# Recognizing a helix and a strand edge on acylphosphatase

A surface made of a charged helix beside an exposed β-strand poses two chemical problems at once. The helix presents acidic and basic side chains that are costly to take out of water without a partner, while the strand presents backbone groups whose hydrogen bonds demand precise geometry. Here an antibody Fv faces such a surface on an acylphosphatase from Micrococcales.

Target sequence: MVRVHVVVHGMVQGVGFRFSARVEAQRHGVTGWVRNRSDGAVEAELEGEPAAIDRMLAWFDEGPPGASVSSMTSSDLEPTGEPGFRVLS

Starting design: VH: QVQLVQSGAEVKKPGASVKVSCKASGYTYTPSTLHWVRQAPGQGLEWIGYIIPGDGDAYYNQKFKNRVTMTRDTSTSTAYMELSRLRSEDTAVYYCARRPFPIELDVGQLSIWGQGTTLTVSS VL: DIQMTQSPSSLSASVGDRVTITCKASQSSIGGVKYYVNWYQQKPGKAPKLLIYATSKLESGVPSRFSGSGSGTDFTLTISPVQAEDFATYYCQQKYKGLYTFGAGTKLELK

Every structure is modelled, and every effect on binding is judged by computation rather than measured. The prefixes H: and L: mark the antibody's heavy and light chains, and unprefixed residues belong to the target. Numbering is sequential along each chain and follows no antibody scheme.

In the starting design, which is the first lead, CDR-H1 and CDR-H2 meet the helix around D54 and R55. CDR-H3 pairs its backbone with the strand at M72 and S74, CDR-L1 rests against M11 and S70, and each chain offers a basic residue to D61.

## Round 1: H:P102→I

H:P102 in CDR-H3 only grazes S74, S75 and D76. Incorporating isoleucine is predicted to reduce affinity sharply, and the current lead stays. No reliable bound structure emerges. Such light contacts hardly explain the loss, so proline may be helping to shape the loop in this particular sequence context.

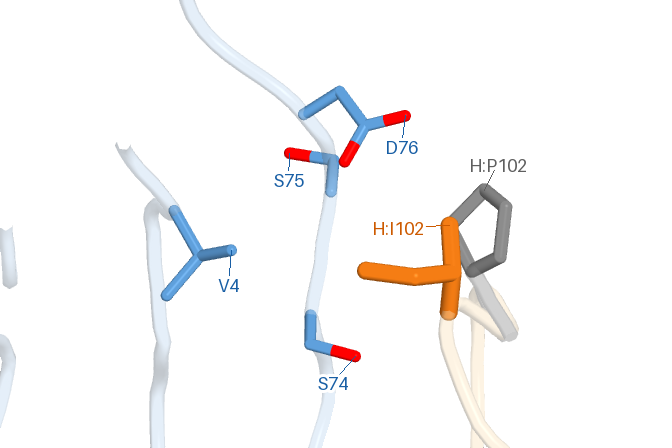
H:P102→I beside V4, S74, S75 and D76, with the old side chain gray, the new one orange and target residues blue. Only one of the repeated predictions is pictured each time, with dashes for its possible hydrogen bonds; the text counts only contacts that most of the models share.

## Round 2: L:Y36→G

L:Y36 in CDR-L1 lies against S70. Predicted affinity after the change to glycine is greatly reduced, and the mutation is dropped. The variant cannot be placed on the target with confidence. Glycine removes the whole ring and frees the backbone, which probably costs both packing surface and loop order.

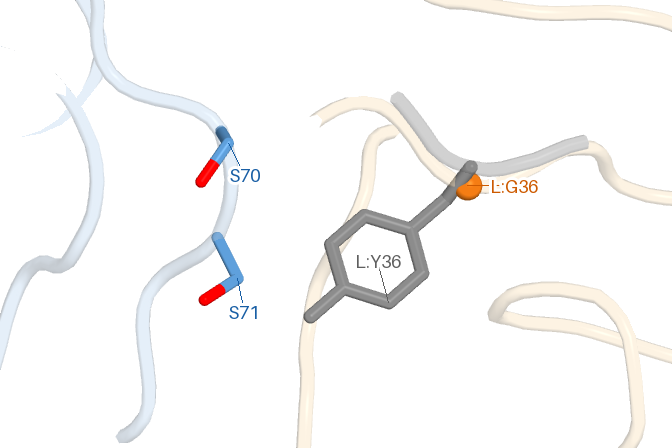
L:Y36→G beside S70 and S71.

## Round 3: H:I52→Y + L:K97→Y + L:Y100→H

H:I52 in CDR-H2 sits against D54, R55 and A58. In CDR-L3, L:K97 brushes E62, A67 and S68, and L:Y100 just reaches D61. Modelled binding after these mutations is weaker, so none is kept.

H:Y52 hydrogen-bonds to the R55 backbone and covers R55 and A58, but no longer D54. L:Y97 contacts M11, A67 and S68, its backbone bonding to S68, while L:H100 has no stable partner. L:K34 and L:Y35 gain hydrogen bonds too. However, the H:G54 backbone loses its bond to D54, and H:F101 comes away from S74. These losses may outweigh the additions, although no single mutation can be blamed.

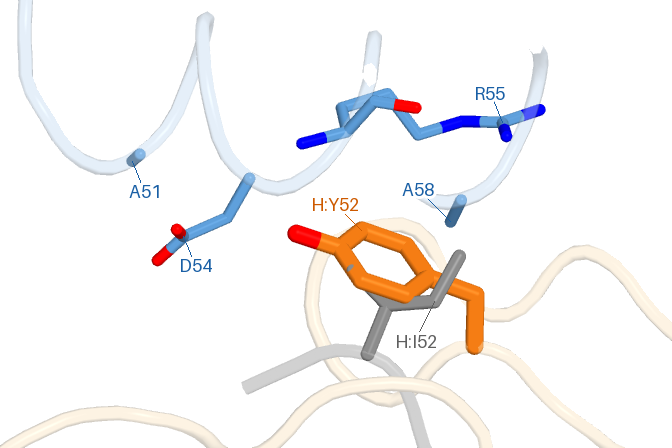
H:I52→Y beside A51, D54, R55 and A58.

## Round 4: H:P53→R + H:D55→F + H:E104→D + L:K97→E

In CDR-H2, H:D55 leans on R55 and forms a salt bridge with it, while H:P53 skims D54. H:E104 in CDR-H3 lightly touches T73, as L:K97 does E62, A67 and S68. Incorporating all four mutations is expected to reduce affinity severely, and the current lead stands. With no dependable complex to inspect, the cause is uncertain. Removing the partner of R55 is one candidate, and placing an acid near E62 is another.

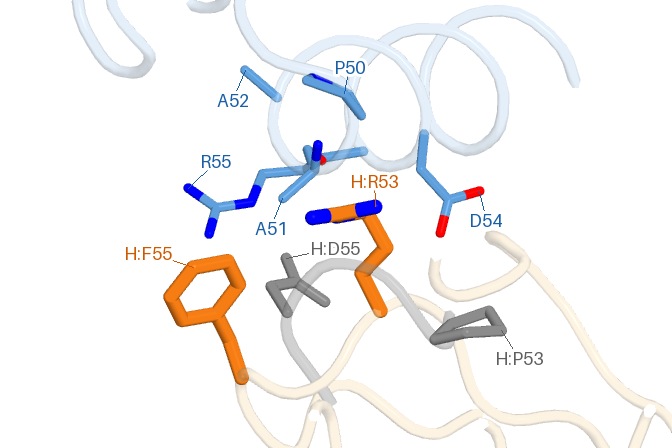
H:D55→F and H:P53→R, laid onto the earlier design's pose, near P50, A51, D54 and R55.

## Round 5: H:I52→R + H:G54→N + H:F101→E

H:I52 covers D54, R55 and A58, the H:G54 backbone bonds to D54, and H:F101 in CDR-H3 lies among V4, L57, S74 and D76. Computed affinity after these mutations is much reduced, and they are discarded. The binding geometry is unresolved. Glutamate plausibly suits the apolar V4 and L57 poorly, and arginine may repel R55, but the effects cannot be separated.

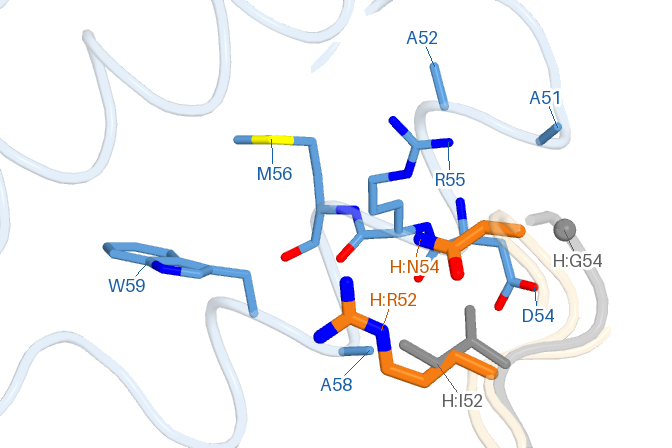
H:I52→R and H:G54→N, laid onto the earlier design's pose, near D54, R55, A58 and W59.

## Round 6: H:V107→H

H:V107 in CDR-H3 rests on S71. Binding after the change to histidine is predicted to be far weaker, leaving the current lead in place. No convincing bound arrangement is found. Because the neighbouring H:D106 pairs its backbone with M72, a larger ring here may push the loop off the strand.

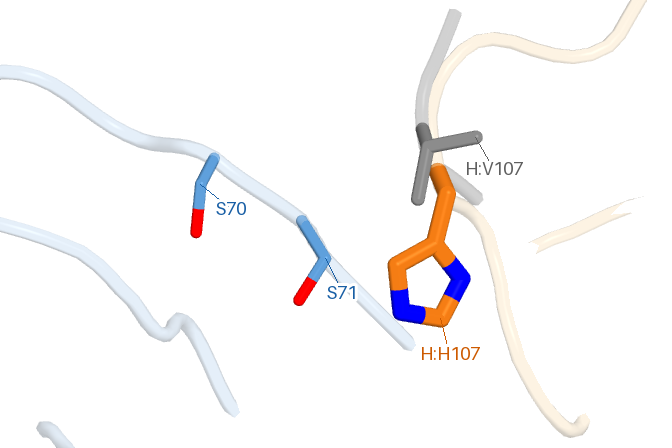
H:V107→H beside S70 and S71.

## Round 7: H:I52→Y + H:G54→R + L:K34→F

H:I52 and H:G54 meet the helix around D54, while L:K34 in CDR-L1 grazes S70. Incorporating these three mutations is predicted to lower affinity steeply, and none is retained. The modelled complex is too uncertain to read. Tyrosine at H:52 already accompanies the loss of the H:G54 bond in round 3, and a second bulky residue may crowd the helix further, though L:F34 could also contribute.

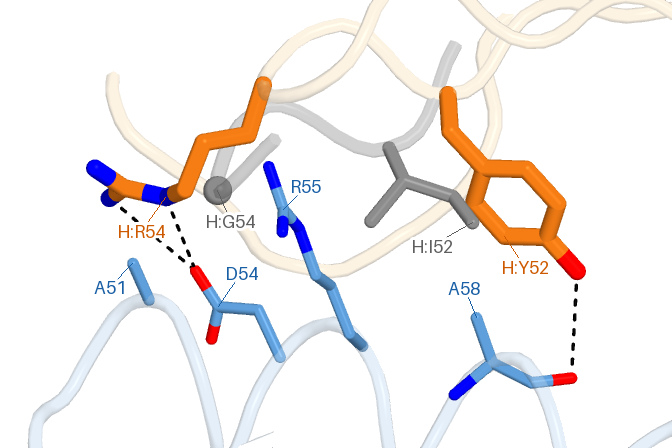
H:I52→Y and H:G54→R beside A51, D54, R55 and A58.

## Round 8: L:K95→L

L:K95 in CDR-L3 engages D61 through both a salt bridge and a hydrogen bond to its backbone. Expected affinity after the change to leucine is greatly reduced, so lysine stays. The variant has no well-defined placement. Leucine can form neither interaction, which suggests that this part of the helix needs a charged hydrogen-bond donor.

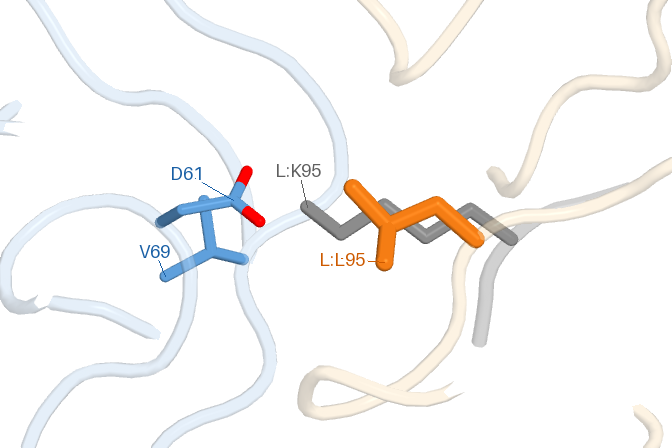
L:K95→L beside D61 and V69.

## Round 9: H:R99→N

H:R99 in CDR-H3 supplies the other salt bridge to D61. Modelled binding after the change to asparagine is far weaker, and the mutation is set aside. Again no trustworthy complex results. Asparagine is polar but short and neutral, so this round and the previous one imply that D61 needs both of its cationic partners.

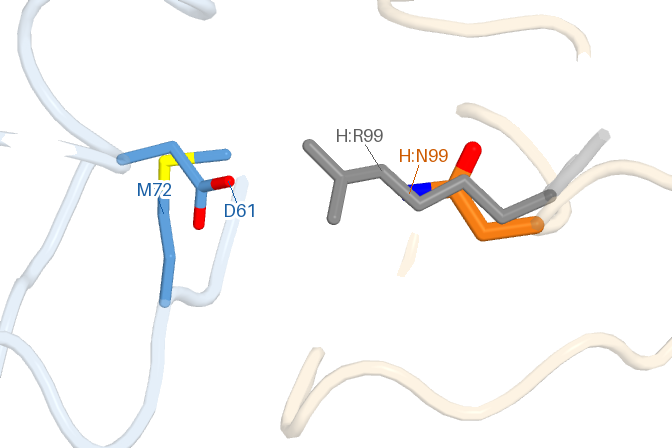
H:R99→N beside D61 and M72.

## Round 10: H:P53→Q

H:P53 in CDR-H2 makes only glancing contact with D54. Incorporating glutamine is predicted to boost affinity, and this variant becomes the current lead.

The H:Q53 backbone now hydrogen-bonds to D54, plausibly because it has the amide hydrogen that proline lacks. Elsewhere, H:Y29 reaches V2, and the backbones of H:I103 and L:K34 gain bonds to S74 and S70, respectively. The benefit may therefore reflect a wider settling of the interface.

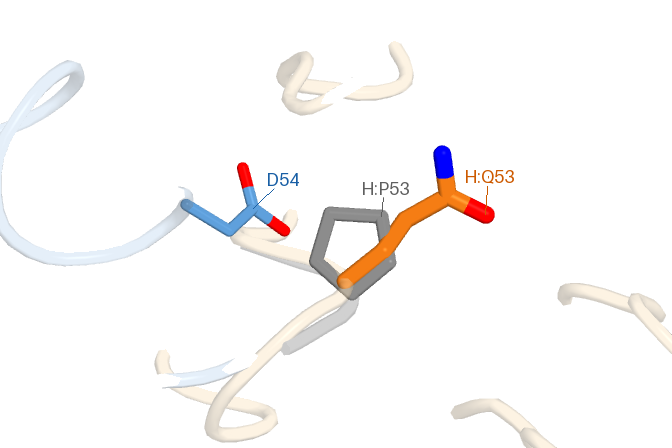
H:P53→Q beside D54.

## Round 11: H:D57→E + H:E104→Y + H:V107→I + L:Y35→A

In the current lead, H:D57 of CDR-H2 forms a salt bridge with R55, the H:E104 backbone bonds to T73, H:V107 rests on S71, and L:Y35 of CDR-L1 hydrogen-bonds to S68. Predicted affinity after these mutations is sharply reduced, and they are dropped. New contacts cannot be assigned reliably. Losing the L:Y35 side chain or enlarging H:107 could be responsible, but neither change is isolated.

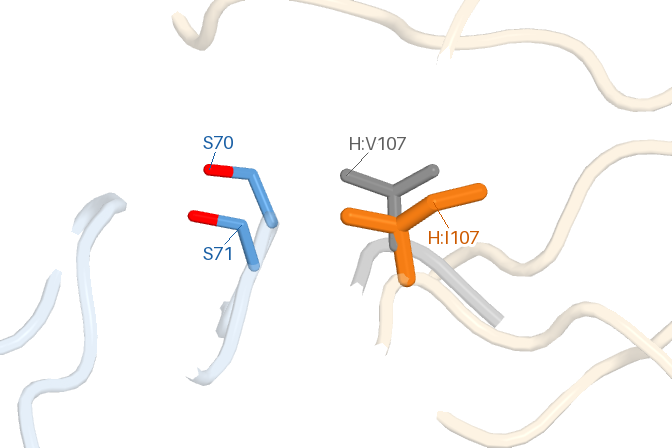
H:V107→I beside S70 and S71.

## Round 12: H:D55→E + H:R99→I + L:K34→R + L:Y100→R

H:D55 pairs with R55 and H:R99 with D61, while the L:K34 backbone bonds to S70 and L:Y100 brushes D61. Computed binding after these mutations is much weaker, so the current lead is unchanged. No credible binding mode appears. Round 9 suggests that losing H:R99 could suffice, and the new arginine at L:100 does not rescue the combination.

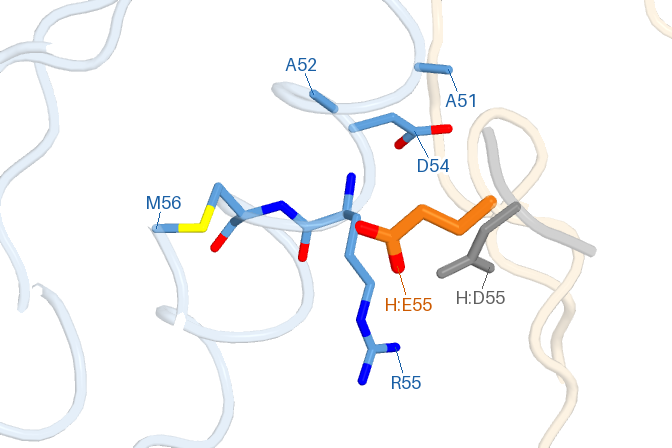
H:D55→E, laid onto the earlier design's pose, near A51, D54 and R55.

## Round 13: H:Q53→P + H:L105→E + H:V107→T + L:K34→E

The backbones of H:Q53 and L:K34 bond to D54 and S70, respectively. In CDR-H3, H:L105 skims S71 and M72, and H:V107 lies on S71. Incorporating these mutations is predicted to raise affinity, and all four pass into the current lead, undoing the mutation of round 10.

H:T107 keeps the S71 contact, probably because threonine matches valine's size and branching while adding a hydroxyl suited to a polar surface. H:E105 touches the strand as lightly as leucine does, and H:P53 and L:E34 merely graze their former partners. H:F101 gains S75, but H:S32 loses its backbone bond to D54 and H:I103 its extra bond to S74. The contacts do not explain the improvement, nor can one mutation take the credit.

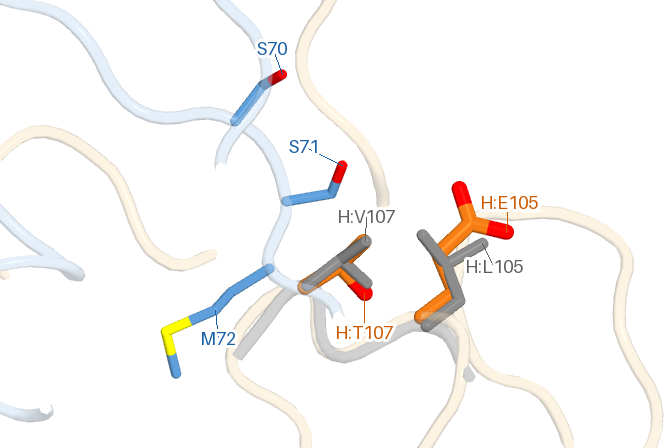
H:V107→T and H:L105→E beside S70, S71 and M72.

## Round 14: L:K57→N

L:K57 in CDR-L2 has no persistent contact with the target. Predicted affinity after the change to asparagine is essentially unchanged, and the current lead is retained. Asparagine likewise finds no partner, consistent with a position outside the interface. A hydrogen bond from L:K97 to S68 disappears at no evident cost.

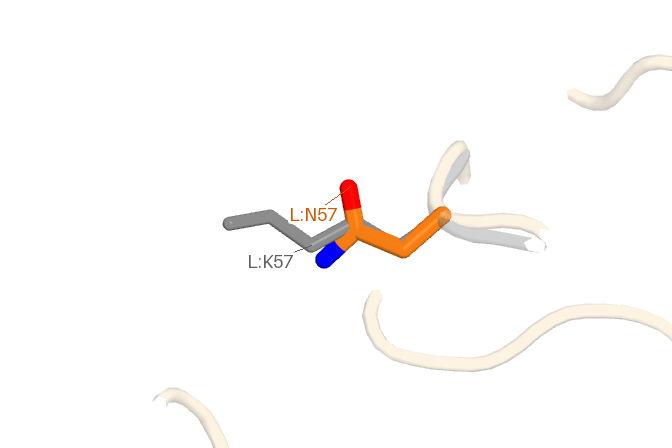
L:K57→N, with no target residue close enough to be drawn.

## Round 15: H:P100→I + H:P102→I + L:K57→N

In CDR-H3, H:P102 now lies against S75, whereas H:P100, like L:K57, makes no lasting target contact. Binding after these mutations is predicted to be stronger, and the variant becomes the current lead.

H:I102 covers both S74 and S75, while H:I100 and L:N57 remain unengaged. H:F101 exchanges V4 and S74 for A58 and M72, H:E104 settles against T73, and H:D57 stops packing against R55. The same H:P102→I mutation is strongly unfavorable in round 1, so its effect appears to depend on context. Replacing both prolines, or first making the changes of round 13, may let the loop fit the strand differently. L:K57→N, neutral alone, is an unlikely driver.

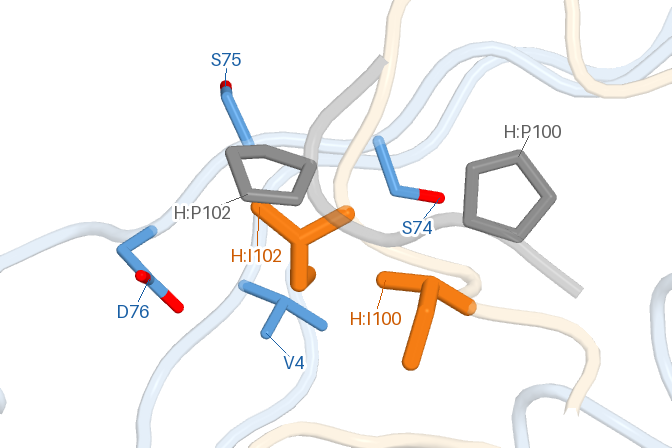
H:P102→I and H:P100→I, with V4, S74, S75 and D76.

## The resulting design

The best design overall is that of round 15, with predicted binding far stronger than at the start and a confidently modelled interface. It carries H:P100→I + H:P102→I + H:L105→E + H:V107→T + L:K34→E + L:K57→N.

Final design: VH: QVQLVQSGAEVKKPGASVKVSCKASGYTYTPSTLHWVRQAPGQGLEWIGYIIPGDGDAYYNQKFKNRVTMTRDTSTSTAYMELSRLRSEDTAVYYCARRIFIIEEDTGQLSIWGQGTTLTVSS VL: DIQMTQSPSSLSASVGDRVTITCKASQSSIGGVEYYVNWYQQKPGKAPKLLIYATSNLESGVPSRFSGSGSGTDFTLTISPVQAEDFATYYCQQKYKGLYTFGAGTKLELK

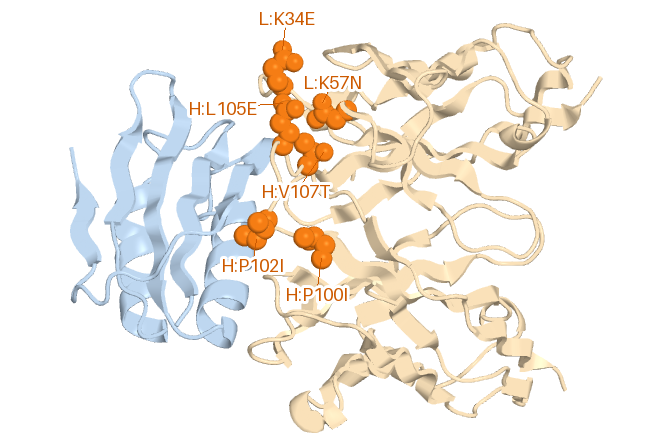
The whole final complex, with the target pale blue, the binder pale orange and side chains that differ from the start as orange spheres.

## What this target wants from a binder

On the helix, the predictions favor matched charges, most clearly the long cationic side chains of H:R99 and L:K95 at D61. R55 is met by the acid H:D55 and the hydroxyl of H:Y59, and D54 by H:Y29 and the H:G54 backbone. Apolar packing comes from H:P31, H:I52 and the aromatic H:F101, which spans helix and strand at L57, A58 and M72.

On the strand, they favor a CDR-H3 that pairs its backbone with S74 and M72 through H:I103 and H:D106. A small branched residue, valine or threonine, suits H:107 over S71, with the ring of L:Y36 alongside at S70. Isoleucine at H:102 adds packing, but is favored only together with other loop changes.

The predictions disfavor neutralizing either partner of D61, stripping L:Y36 of its side chain, or putting a bulky ring at H:107. Less certainly, since these changes occur only in combinations, they also disfavor large residues at H:52 and H:54 and an acid at H:101.